The target is a bacterial HTH cro/C1-type domain-containing protein: MAVTYKKLFHLMIDKDVSNAELMEQAGFSANIITRLKRDSYLSLDTIEKICNTLNCGVDDILEFTKEPPEGRND

The starting design is a 92-residue minibinder: PSAKERIEEAFKELKKRGKKDSKYAMIDVQYLMWHLADDGDVKELIELIKKTAKFFGDTKILEKILRQSKKGDAKDEKIIAKLLKEFLKANQ

The site is mostly helical, with target F9 and I13 forming a hydrophobic patch among K6, H10, D14, K37, R38 and D39. The binder lays helix 2 across it, packing M26, I27, Y31 and W34 against the patch, while D76 and E77 on helix 5 pair with target K37. All structures and binding outcomes here are computed predictions, not measurements.

## Mutant 1: D38Q

Versus the starting design, our first working design, D38Q is predicted to bind about equally well. The aspartate on helix 2 forms a salt bridge with target R38, whereas glutamine only grazes target T34, K37 and R38. The bridge seems to contribute little overall, and the working design is unchanged.

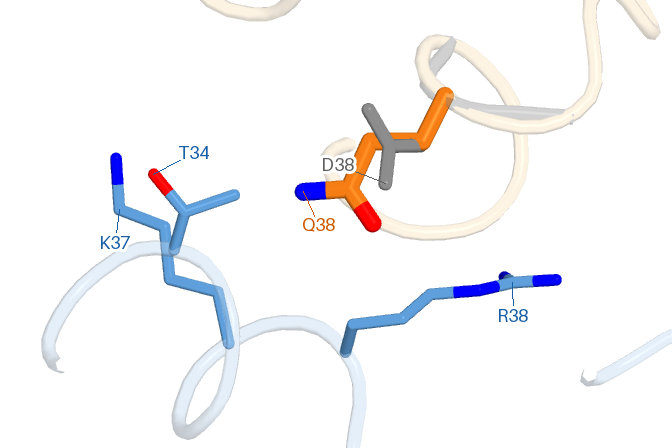
D38Q near target T34, K37 and R38, with the old binder overlaid on the new pose (old side chain gray, new orange, target residues blue). Throughout, dashed lines are the polar contacts of just the one model drawn; the text counts only contacts that most of the models share.

## Mutant 2: W34I and K71D

The pair W34I and K71D is modelled as affinity-reducing. Binder W34 rests against target F9 and K37, and K71 on helix 4 pairs with target D16. The mutant cannot be placed reliably. Lost aromatic surface or repulsion from target D16 could each be responsible.

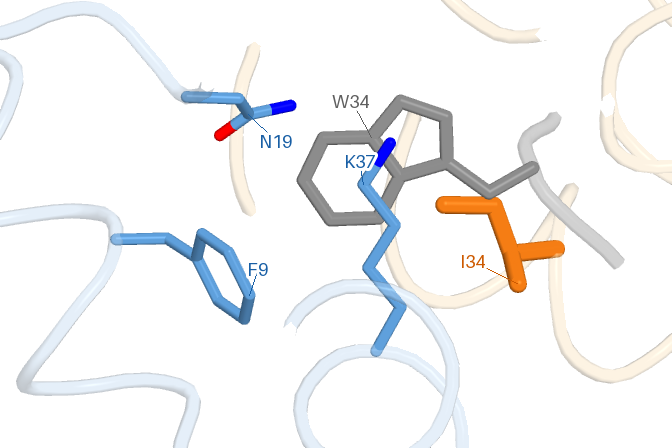
W34I beside target F9, N19 and K37.

## Mutant 3: P1N and W34D

The predicted outcome of P1N with W34D is a large loss of binding. Binder P1 has no stable contact, so suspicion falls on replacing the indole beside target F9 with a small carboxylate, which is costly to bury. No dependable pose emerges to check this.

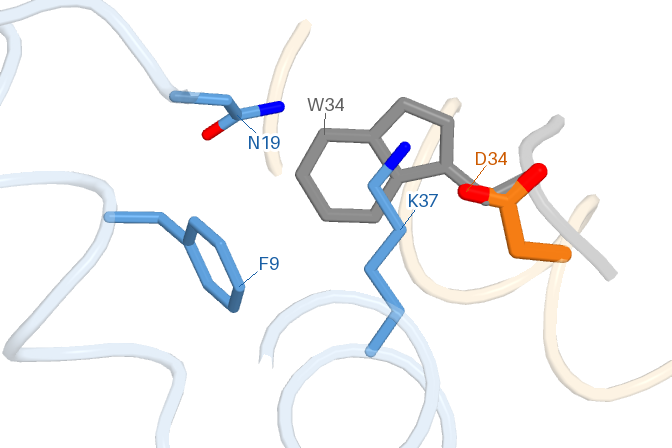
W34D beside target F9, N19 and K37.

## Mutant 4: A10L and I27L

Compared with the working design, A10L with I27L is expected to bind about as well. Binder position 10 stays off the interface. At 27, leucine keeps target F9 and I13 but trades K6 for H10, and the pose shifts to bring binder Y24 onto target H10 and D14. Either aliphatic side chain appears to serve, and neither substitution is kept.

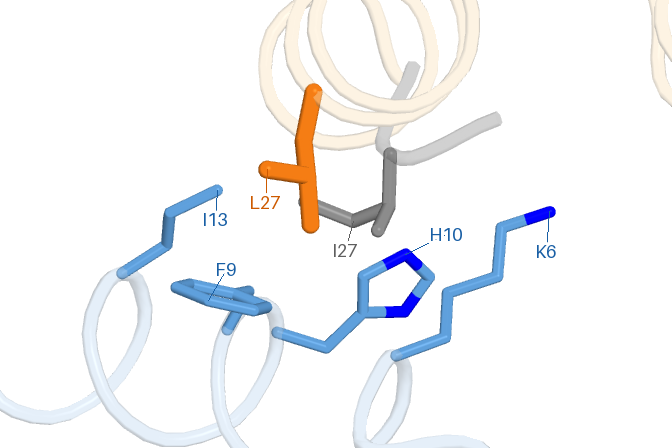
I27L among target K6, F9, H10 and I13.

## Mutant 5: D39Y

Binder D39Y is computed to be affinity-neutral. Neither side chain holds a contact with the target, which probably explains the tolerance. The pose again shifts, engaging binder Y24 while M26 leaves target I13. The substitution is dropped.

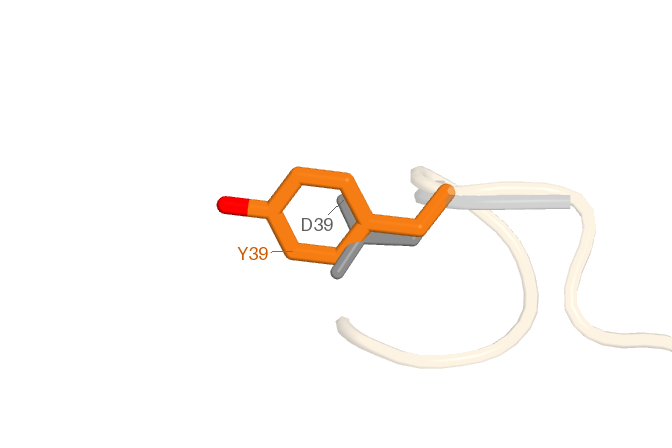
Binder D39Y, with the old binder overlaid on the new pose and no target residue near enough to draw.

## Mutant 6: H35W

H35W brings no real change in predicted binding. The histidine on helix 2 only brushes target K37, and tryptophan finds no lasting partner, so extra bulk apparently buys nothing. The working design keeps H35.

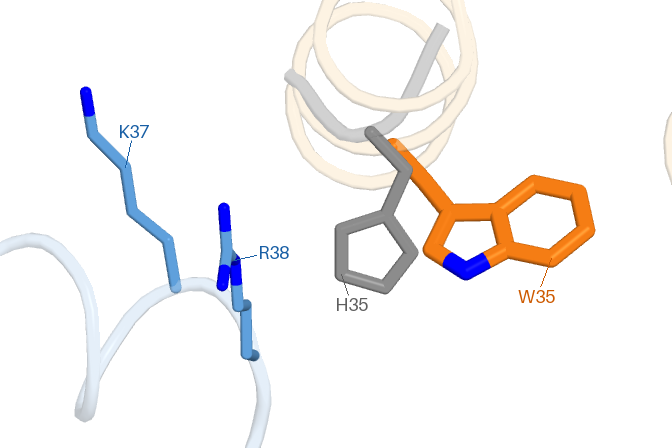
H35W near target K37 and R38.

## Mutant 7: D28G

Against the working design, D28G is predicted to bind worse. It removes the carboxylate that pairs with target K6, and the mutant's pose is uncertain. Besides losing that salt bridge, glycine may loosen helix 2.

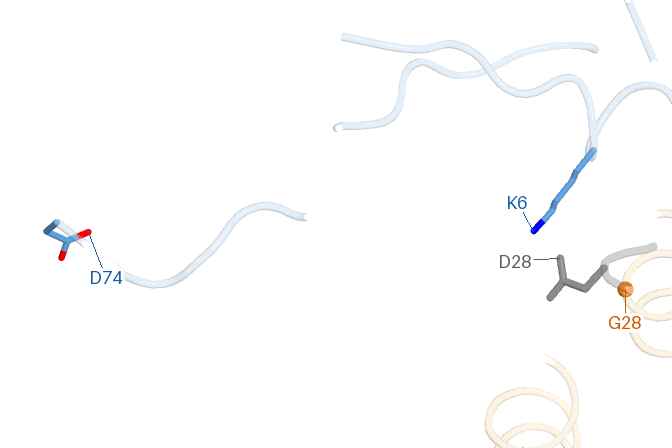
D28G with target K6 and D74.

## Mutant 8: D28H and D39E

Together, D28H and D39E are modelled as reducing affinity. Again there is no trustworthy pose. Binder D39E is a conservative change at a position without a stable contact, so the likelier cause is losing the acid opposite target K6, as with glycine.

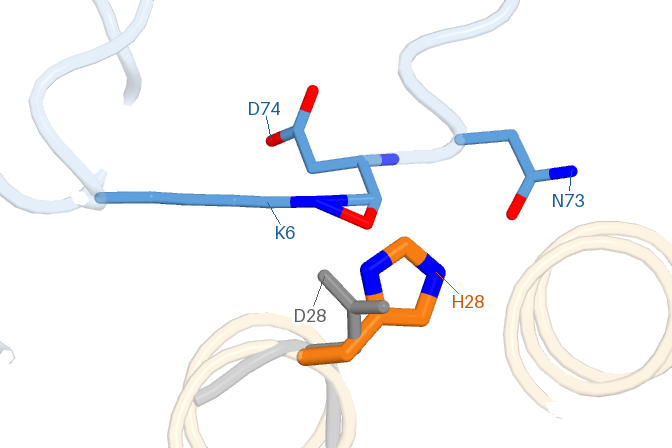
D28H overlaid on the earlier design's pose, with target K6, N73 and D74.

## Mutant 9: H35Q and G72D

The result of H35Q with G72D is a large gain in predicted binding. Where histidine hardly reached the target, Q35 hydrogen-bonds to the backbone of target K37 and to target D39. Binder loop position 72 has no stable contact before or after. The pose shifts, seating binder Y24 on target H10 and D14 while M26 leaves target I13.

Similar shifts earlier brought no gain, so the flexible amide's hydrogen bonds are the more plausible cause, though the substitutions are not tested separately. Both enter the working design.

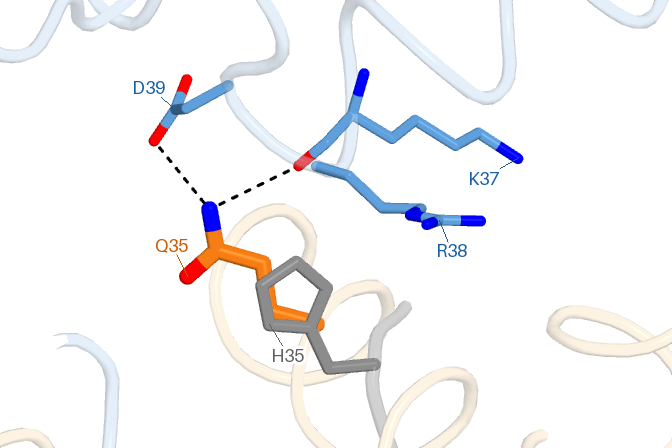
H35Q with target K37, R38 and D39.

## Mutant 10: D41K

Versus the new working design, D41K is predicted to bind better. Neither residue at this binder loop position engages the target. Elsewhere, binder P1 and R6 meet E70 and P69 in the target's tail, although R6 also nears the like-charged target R72. The contacts do not clearly explain the gain, but K41 is carried forward.

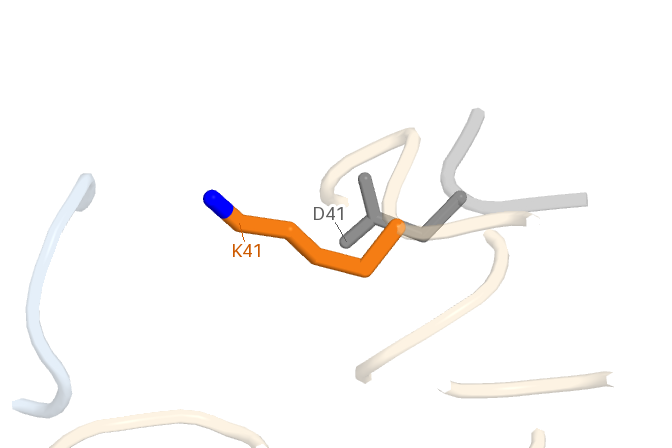
D41K, with no target residue close enough to show.

## Mutant 11: M26Y and D38L

M26Y with D38L is computed to be affinity-enhancing. Y26 reaches target I13, which methionine had left. L38 gives up the salt bridge to target R38 but lies against target T34, K37 and R38, with a backbone hydrogen bond to R38. The tail contacts disappear.

Lysine and arginine have long aliphatic stems, which may explain why leucine fits such a basic spot. Either substitution could supply the gain, and both are kept.

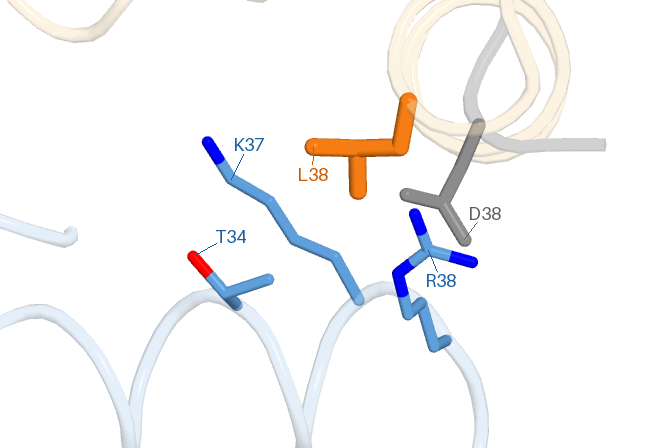
D38L against target T34, K37 and R38.

## Mutant 12: Y31S and L38Q

Y31S with L38Q leads to a large loss of predicted binding. Binder Y31 lies against target K6, F9 and D39 and hydrogen-bonds to T4 and D39, whereas serine merely skims target K37. Q38 hydrogen-bonds to target R38 but loses leucine's packing. The missing ring probably matters most, though both changes may cost something.

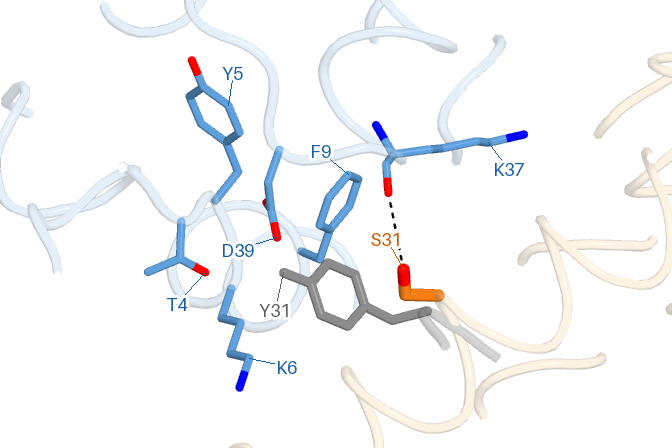
Y31S with target T4, Y5, K6, F9, K37 and D39.

## Mutant 13: Y24D and D28P

Relative to the working design, Y24D with D28P is expected to bind far worse. Y24 covers target H10, I13 and D14 and hydrogen-bonds to D14. Aspartate bonds to H10 instead and puts its negative charge beside D14. P28 touches target H10 but loses D28's hydrogen bond to it and the contact with target K6. Charge repulsion and a proline distorting helix 2 are both plausible causes.

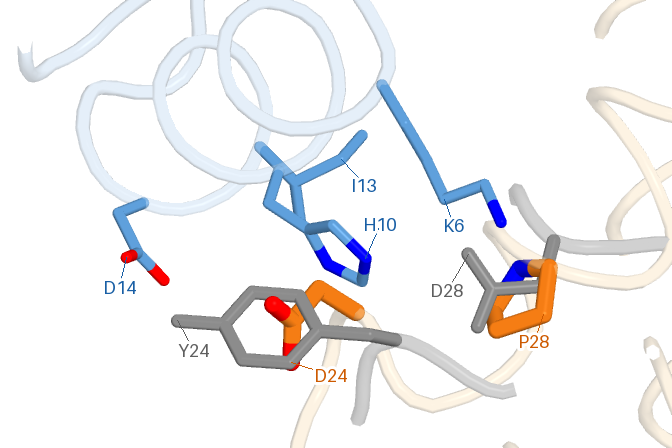
Y24D and D28P with target K6, H10, I13 and D14.

## Mutant 14: Y24I and L38F

The combination of Y24I and L38F is modelled as affinity-reducing. I24 retains only target H10, while F38 touches the same residues as leucine. Salt bridges from binder K23 to target D14 and from binder D39 to target R38 also go. Reduced coverage at 24 could explain the loss, but phenylalanine may also fit less well.

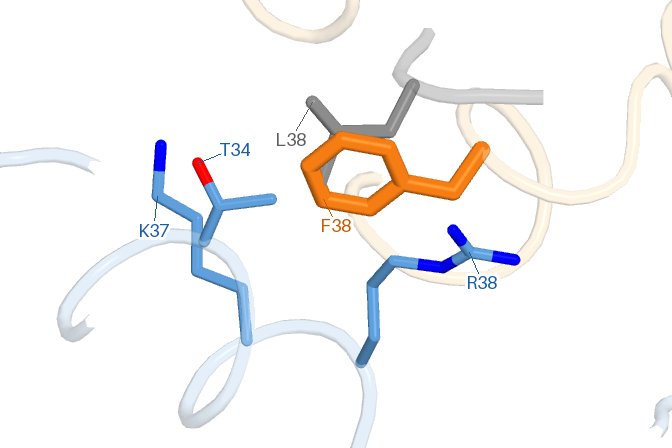
L38F against target T34, K37 and R38.

## Mutant 15: L38D and R67K

The computed outcome of L38D with R67K is a loss of binding. Aspartate regains its salt bridge to target R38 but leaves T34 and K37, and binder D39 loses its own bridge to R38. Since binder position 67 is off the interface, this suggests that leucine's packing is worth more than a charge pair at 38.

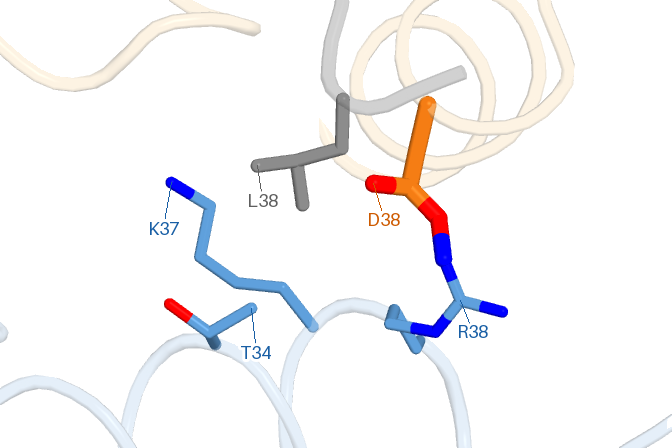
L38D beside target T34, K37 and R38.

## Mutant 16: I27K and Q35R

Versus the working design, I27K with Q35R is predicted to bind about equally well. K27 keeps target I13 and adds F9, presumably through its aliphatic stem. R35 loses glutamine's hydrogen bonds and sits against the like-charged target R38. The contacts do not explain why this is tolerated, and it cautions against calling Q35 essential. Neither substitution is kept.

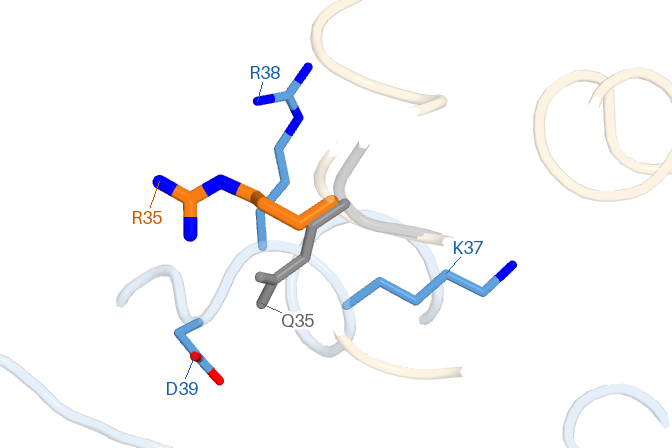
Q35R with target K37, R38 and D39.

## What this target wants

The best design is mutant 11, which carries M26Y, H35Q, D38L, D41K and G72D and is predicted to bind far better than the start: PSAKERIEEAFKELKKRGKKDSKYAYIDVQYLMWQLALDGKVKELIELIKKTAKFFGDTKILEKILRQSKKDDAKDEKIIAKLLKEFLKANQ

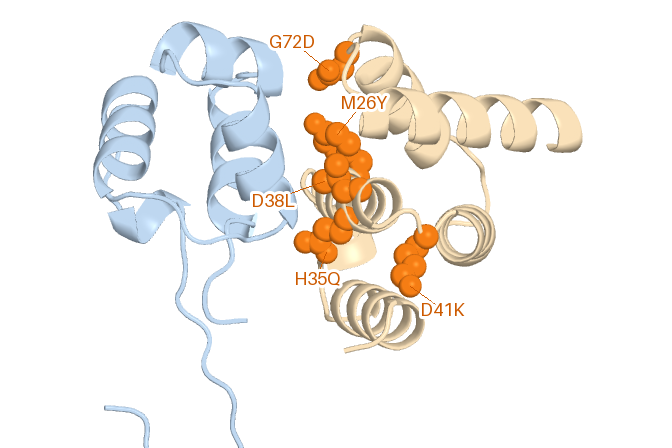
The final complex, with the target pale blue, the binder pale orange and side chains that differ from the start as orange spheres.

The predictions favor a helix 2 face rich in aromatics: Y24 over target H10, I13 and D14, Y31 between target K6, F9 and D39, and W34 on target F9 and K37. Binder positions 26 and 27 supply nonpolar surface to target I13, with some latitude at 27.

Around this core, they favor an acid at binder 28 near target K6, and leucine at 38 against target T34, K37 and R38. Glutamine at 35 offers hydrogen bonds but may be replaceable. Binder K23, D39, D76 and E77 add flanking salt bridges, and lysine at 41 is preferred for unclear reasons.

They disfavor shrinking the aromatics at binder 24, 31 and 34, placing acids beside target F9 or D14, and putting glycine, histidine or proline at 28. Most of these lessons come from paired substitutions, so each position's share remains an inference.